# Fitting a nanobody to a helical face of ParA

How do you grip a helical surface where a few greasy side chains lie among threonines, acids and arginines? That was the problem at this site on the chromosome partitioning protein ParA from Gammaproteobacteria. A binder had to cover the nonpolar spots while leaving the charged groups either paired or in water.

The target sequence, possibly one domain of the protein: MSIQNIRLLLNQLQDEIRTTDLDPETRRMIEDLEAEVQSVHDIDSDDADRDMDGADTTQIAEQATLLETRFAAEHPTAERVMREIINTLARIGI

The starting nanobody: QVQLVESGGGLVQAGGSLRLSCAASERIDSLLYMGWFRQAPGKEREFVAAIVGSSGITDYADSVKGRFTISRDNNKNTISLQMNSLKPEDTAVYYCAALGLVDDGGLSEYKRHWGQGTQVTVSS

Predicted complex (target, then binder):
Amino acid sequence: MSIQNIRLLLNQLQDEIRTTDLDPETRRMIEDLEAEVQSVHDIDSDDADRDMDGADTTQIAEQATLLETRFAAEHPTAERVMREIINTLARIGI
Amino acid sequence: QVQLVESGGGLVQAGGSLRLSCAASERIDSLLYMGWFRQAPGKEREFVAAIVGSSGITDYADSVKGRFTISRDNNKNTISLQMNSLKPEDTAVYYCAALGLVDDGGLSEYKRHWGQGTQVTVSS
């Protein structure tokens, strides 16, 4: 599976949290995750140097794990989406 | 199945300290993260602190930053929560949690595991 599946799951997350009252730090964590996913996509092009692919996908997994933890208590649908992101990352070898 | 066992809860006066521990039945390096949640009477369970297994990065709820410290001991397969400057609002059942990989019919997935909980009571 590709990083594109992660981007699709992030779109699902945005739909789930559209009306959710999230604290500012959780919102920032989501923005940071989206930016990191976009950064890995840009590096994964054929003309990109392969200097950070493993580190970048590891960072995405860590950010996703922290978000899943924040959602686990009060946001079960968002937690499920985050867990699927985590599982997608695990399948691609992170 | 990952099993998590909390200990260290109790009664403490406001301003006091407690240290919670959580032992995992599997090696910590097979768990994506471990962390602590709490649930006060009549409230939803809330996130307290987490530590990511590979990197050791920590995160804390705003209400406990500067007062609580999560740590881990890979040799003992435990995490701990040092709770300082305790307030009556910290009174809750504290749950250890982890994401661990479960082989479920040929497709392995990370699933959340919870401990039984340990009571922390902070008196004024």

Nothing was measured in the lab; all structures and binding effects were computational predictions. Residues are numbered sequentially along each chain, not by an antibody scheme, and mutations always refer to the binder.

In the starting model, binder CDR1 lay over target T65, CDR2 reached target E62, L66 and R70, and CDR3 spanned the surface from target E68 to A90. Framework residues F37 and F47 of the binder covered target T69 and its neighbours. Each trial was built on the current lead, the best design up to that point, and compared with it.

## The CDR3 edge and the CDR2 face

Trial 1, E109M/Y110K, ranked lower than the starting design. Binder Y110 had rested against target I86, N87 and A90, with a backbone hydrogen bond to N87, while binder E109 only grazed N87. The mutant could not be placed reliably, so its contacts were unknown. Trading an aromatic ring for a charged lysine beside a nonpolar patch was a plausible cost, but the methionine may have contributed too.

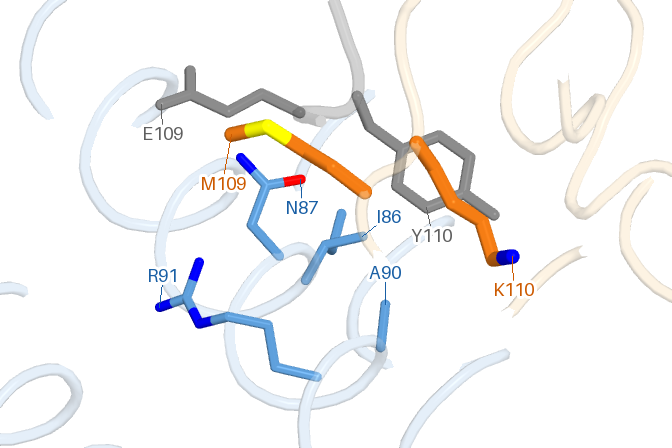
E109M/Y110K near target I86, N87, A90 and R91, with old side chains in gray, new ones in orange and target residues in blue. The close-ups each come from a single predicted structure, whose polar contacts are dashed; the text follows the consensus of the predictions, so the two can differ.

In trial 2, V52L/S54R improved predicted binding. Binder V52 had reached only target L66, whereas the longer leucine also lay against E62 and T65, where it could cover the carbon portions of those polar side chains. Binder S54 had made no lasting contact, and the arginine just brushed target T58. The wider reach of leucine was the more visible explanation, although the two effects were not separated. This double mutant became the current lead.

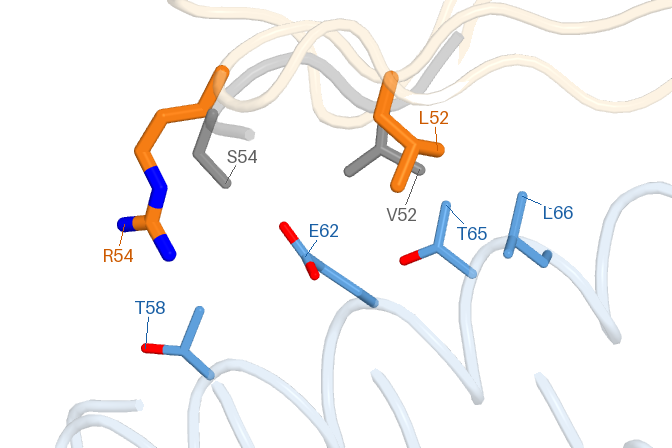
V52L/S54R with target T58, E62, T65 and L66.

Y33F/R54S scored below that lead in trial 3. Phenylalanine lay on target T65 and T69 just as tyrosine had, and serine at binder position 54 skimmed target E62 where arginine had skimmed T58. Elsewhere, binder R112 ended up close to target R83, a pairing of like charges. That repulsion, the missing hydroxyl or the loss of a positive charge near an acidic helix could each have mattered.

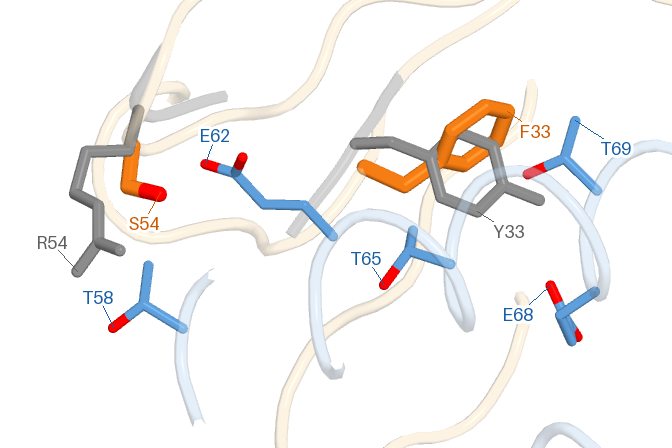
Y33F/R54S with target T58, E62, T65, E68 and T69.

Trial 4 tested A50L, which was predicted to be severely damaging. The alanine had been in light contact with target T69, and with leucine no dependable complex emerged. Since binder Y33, F37 and F47 already surrounded that threonine, there was probably no room for a larger, branched side chain.

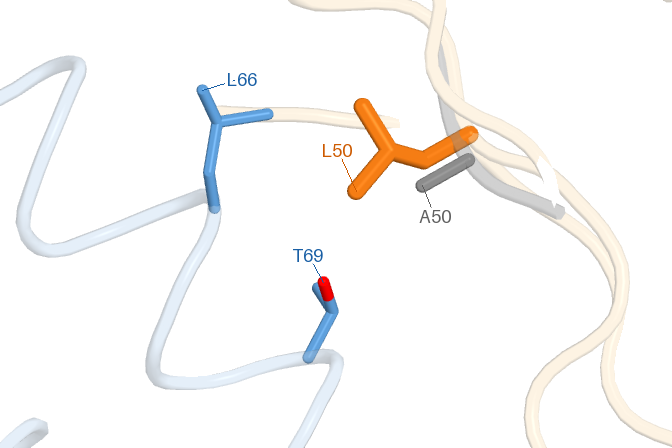
A50L beside target L66 and T69.

## CDR1 and CDR3 around target T65 and I86

With L32T/I57V in trial 5, predicted binding was reduced. Binder L32 had lightly met target T65 and I86, and threonine kept neither contact steadily. Binder I57 had grazed target E62 and L66, but valine reached only E62. Binder E109 also lost its packing against target N87. Both mutations shortened a nonpolar side chain, suggesting that even glancing contacts were worth something, though the loss could not be assigned to either one.

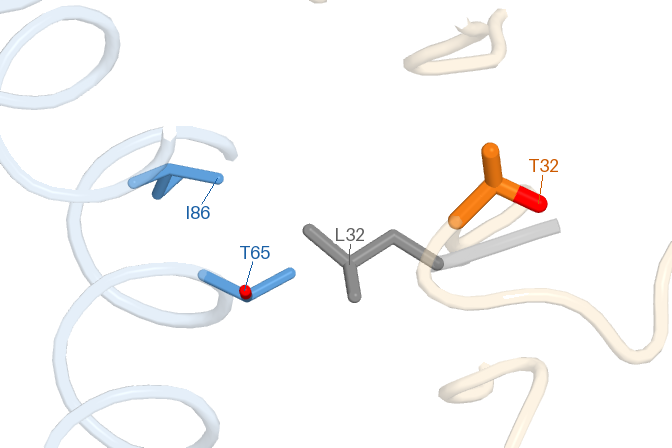
L32T with target T65 and I86.

Trial 6, L107S, left predicted binding essentially unchanged. Neither leucine nor serine at this CDR3 position held a contact with the target, which fitted a side chain lying outside the interface. The current lead stayed as it was.

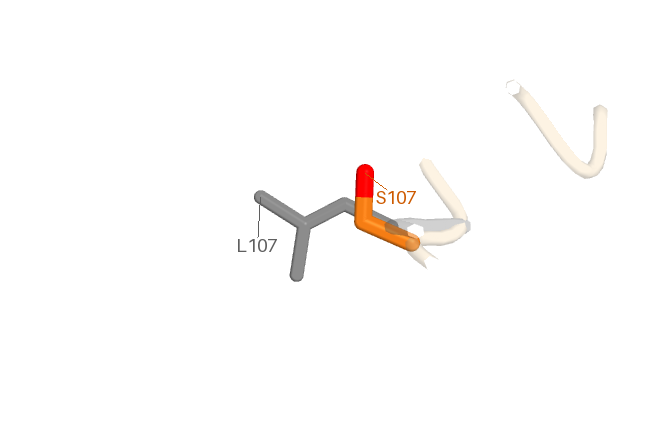
L107S, with no target residue close enough to be drawn.

The L32H/Y33K mutant of trial 7 was expected to be a much weaker binder. In the lead, binder L32 skimmed target T65 and I86, and binder Y33 covered target T65 and T69. The mutant gave no trustworthy arrangement to inspect. Lysine might look like a partner for nearby target E68, but burying a charge and a polar histidine against threonine methyl groups and an isoleucine may have cost more than any such pairing returned.

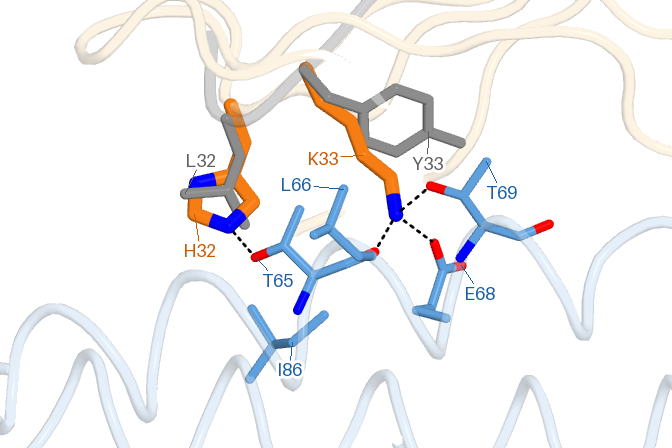
L32H/Y33K with target T65, L66, E68, T69 and I86.

In trial 8, L99I ranked lower than the current lead. Leucine had made light contact across target E68, R83 and I86; isoleucine pressed more firmly on E68 but let go of the other two. Binder R112 again came close to the like-charged target R83. Because these isomers are similarly hydrophobic, shape was the likely cause: isoleucine branches nearer the backbone and apparently could not span the same gap.

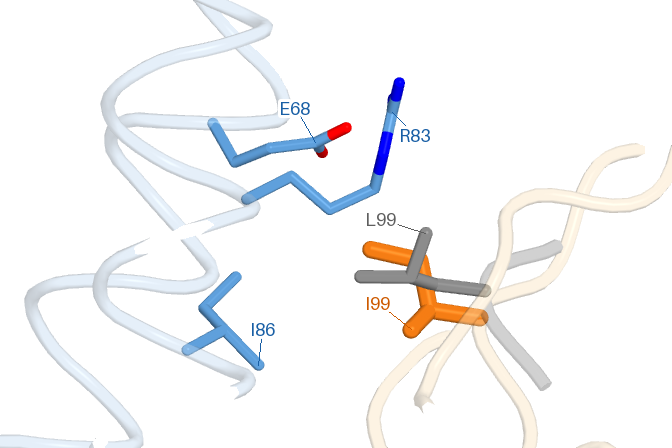
L99I with target E68, R83 and I86.

## The target L66 patch and the far end of the site

Trial 9 combined L52V/E109S and scored below the lead. Valine withdrew from target E62 and T65, keeping only L66. In this lead, binder E109 had lain against target N87 and formed a salt bridge with target R91, while serine retained only a faint contact with N87. Nonpolar coverage and a charge pair were lost together, so their shares remained unknown.

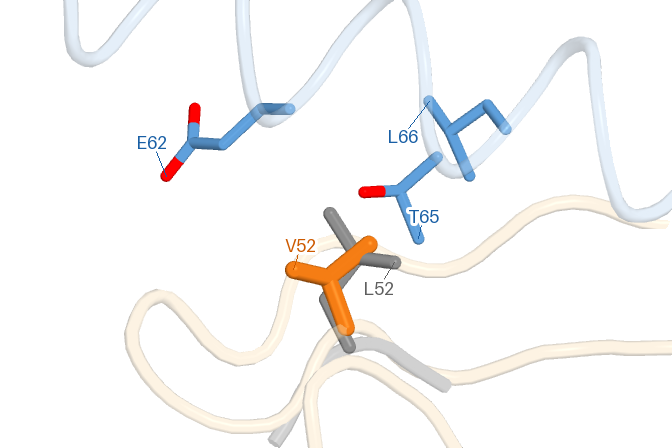
L52V with target E62, T65 and L66.

L52F, in trial 10, sharply reduced predicted binding. Leucine had fitted against target E62, T65 and L66, but the phenylalanine variant could not be modelled in a convincing position. A rigid, flat ring was presumably too large or the wrong shape for that spot.

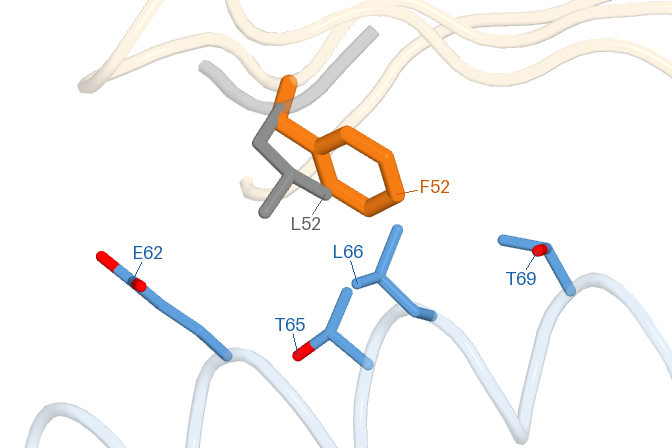
L52F with target E62, T65, L66 and T69.

Trial 11, L99T/Y110W, ranked far lower than the lead. Binder L99 had lightly spanned target E68, R83 and I86, and binder Y110 had covered target I86 and A90 while its backbone bonded to N87. The mutant's placement was too uncertain to read. Threonine shares the early branching of isoleucine and is shorter and more polar, while tryptophan needs more room than tyrosine, so either could have upset the fit around I86.

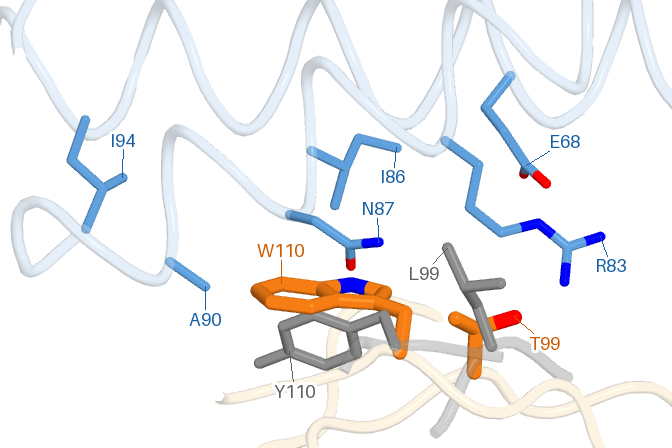
L99T/Y110W with target E68, R83, I86, N87, A90 and I94.

The Y33W/L52V design in trial 12 was expected to be a weaker binder. Tryptophan kept the contacts with target T65 and T69 and added a hydrogen bond to target E68, while valine held target T65 and L66 but lost E62. Binder R112 gained packing against target E79. However, binder F37 came off target T69, and binder F47 no longer lay against target R70. The bigger ring may have propped the framework away, though the shorter valine was also a suspect.

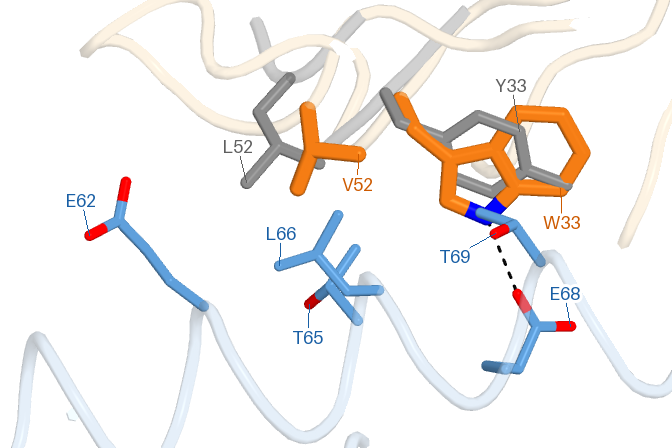
Y33W/L52V with target E62, T65, L66, E68 and T69.

## Target E68 and the surrounding loops of the binder

In trial 13, R112K was predicted to be damaging. Both arginine and lysine formed salt bridges with target E68 and E79, so the contacts did not explain the drop. Arginine's flat guanidinium group offers more hydrogen-bonding directions and more packing surface, which may have been the difference.

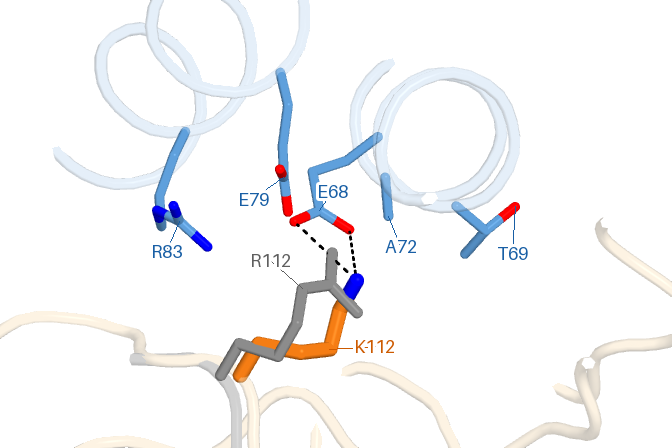
R112K with target E68, T69, A72, E79 and R83.

Trial 14, L32F/L99Y, scored far below the lead. Both leucines had made light contacts, binder L32 with target T65 and I86, and binder L99 with target E68, R83 and I86. With the two rings in place, no reliable binding geometry was found. Crowding around I86 was a reasonable guess, since a light contact need not mean there is space to fill.

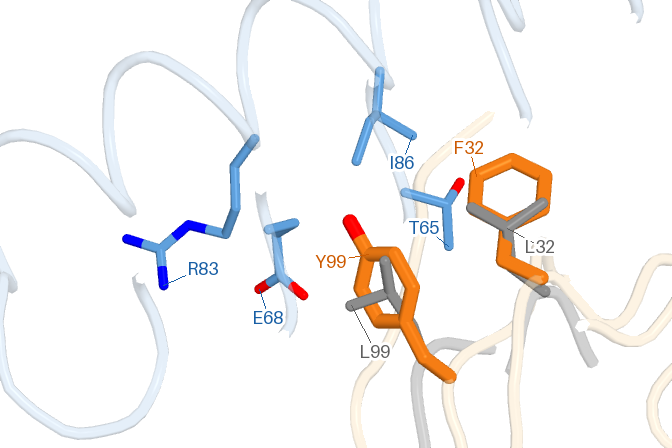
L32F/L99Y with target T65, E68, R83 and I86.

G53I/L107S was predicted to be advantageous in trial 15. Neither position had a persistent target contact before or after, leaving no direct explanation. L107S alone had been neutral on the same lead, which pointed to G53I, or to the two acting together. Replacing a flexible glycine may have steadied CDR2 next to binder L52. Both mutations were carried into the new current lead.

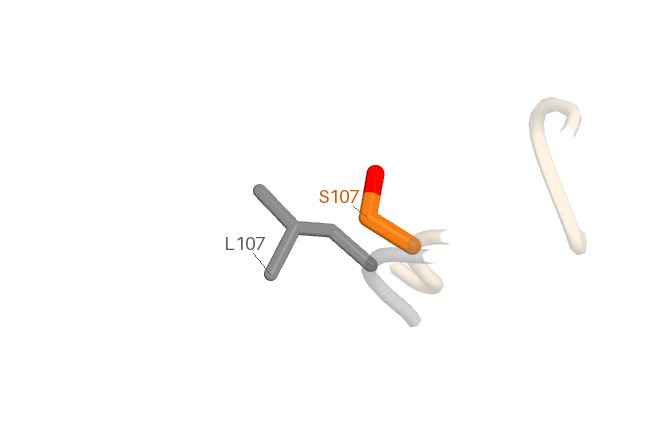
L107S, shown with no target residue near enough to appear.

Trial 16 put L52F into this new background, where it ranked far lower. This time the complex could be inspected: phenylalanine kept target T65 and L66 but lost E62. Binder A50 came away from target T69, binder Y110 left target A90, and binder D62 approached target E25, acid against acid. New contacts, from binder D59 to target L66 and a salt bridge from binder E109 to target R91, did not make up for this. Such widespread changes suggested that the ring had shifted the whole nanobody.

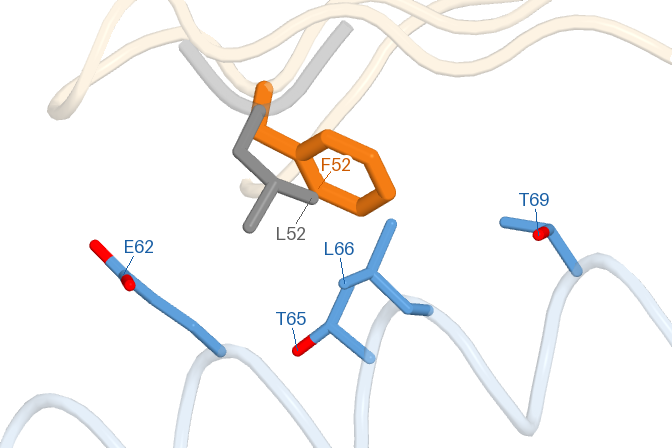
L52F in the updated lead, with target E62, T65, L66 and T69.

With Y33A in trial 17, predicted binding improved greatly. Tyrosine had covered target T65 and T69 and hydrogen-bonded to target E68, whereas alanine only brushed the threonines. Binder R112 gave up its salt bridge to target E79 but gained a hydrogen bond to T69, and binder W114 settled against target A72. Removing the ring probably let the nanobody seat more snugly. That reading fitted the other variants here, since phenylalanine, lysine and tryptophan were all large, although each had come with a second mutation. Y33A was kept.

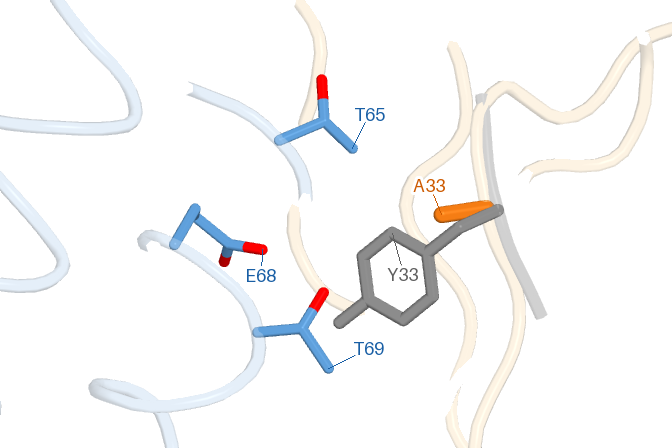
Y33A with target T65, E68 and T69.

## The whole interface

The best design overall was that of trial 17, carrying Y33A/V52L/G53I/S54R/L107S. It ranked far higher than the start, and its interface was predicted with confidence.

Its sequence: QVQLVESGGGLVQAGGSLRLSCAASERIDSLLAMGWFRQAPGKEREFVAAILIRSGITDYADSVKGRFTISRDNNKNTISLQMNSLKPEDTAVYYCAALGLVDDGGSSEYKRHWGQGTQVTVSS

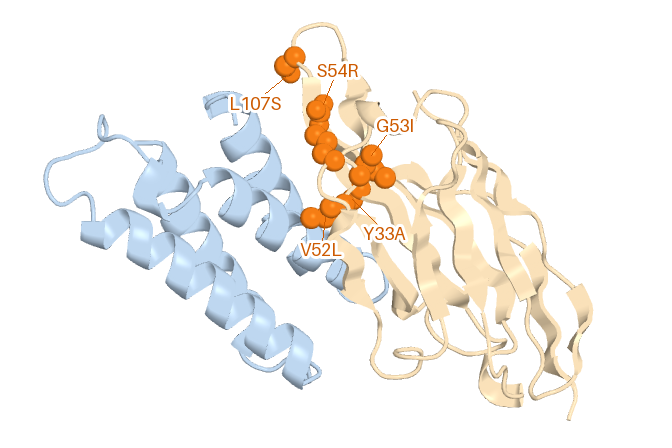
The final complex, with the target in pale blue, the binder in pale orange and side chains that differ from the start as orange spheres.

For this target, the predictions favored a close, mostly nonpolar fit over T65, L66, T69, A72 and I86. On the binder, that meant leucine at 52 for the target's E62, T65 and L66, leucines at 32 and 99, and small alanines at 33 and 50. Binder F37, F47 and W114 covered the target from T69 to A73, and Y110 covered target I86 and A90. Among polar contacts, arginine was preferred to lysine at binder 112 opposite target E68. Binder D59 and the Y60 backbone held target R70 in the final model, though neither was varied. Isoleucine at binder 53 appeared to help indirectly, and position 107 accepted serine.

The predictions argued against leucine at binder 50, phenylalanine at 52 and isoleucine at 99. With less certainty, they also disfavored large side chains at 33, replacements for L32 or Y110, and bringing like charges together near target R83. Fit seemed to count for more than any one contact, as the large predicted gain came from removing a side chain that both packed and hydrogen-bonded.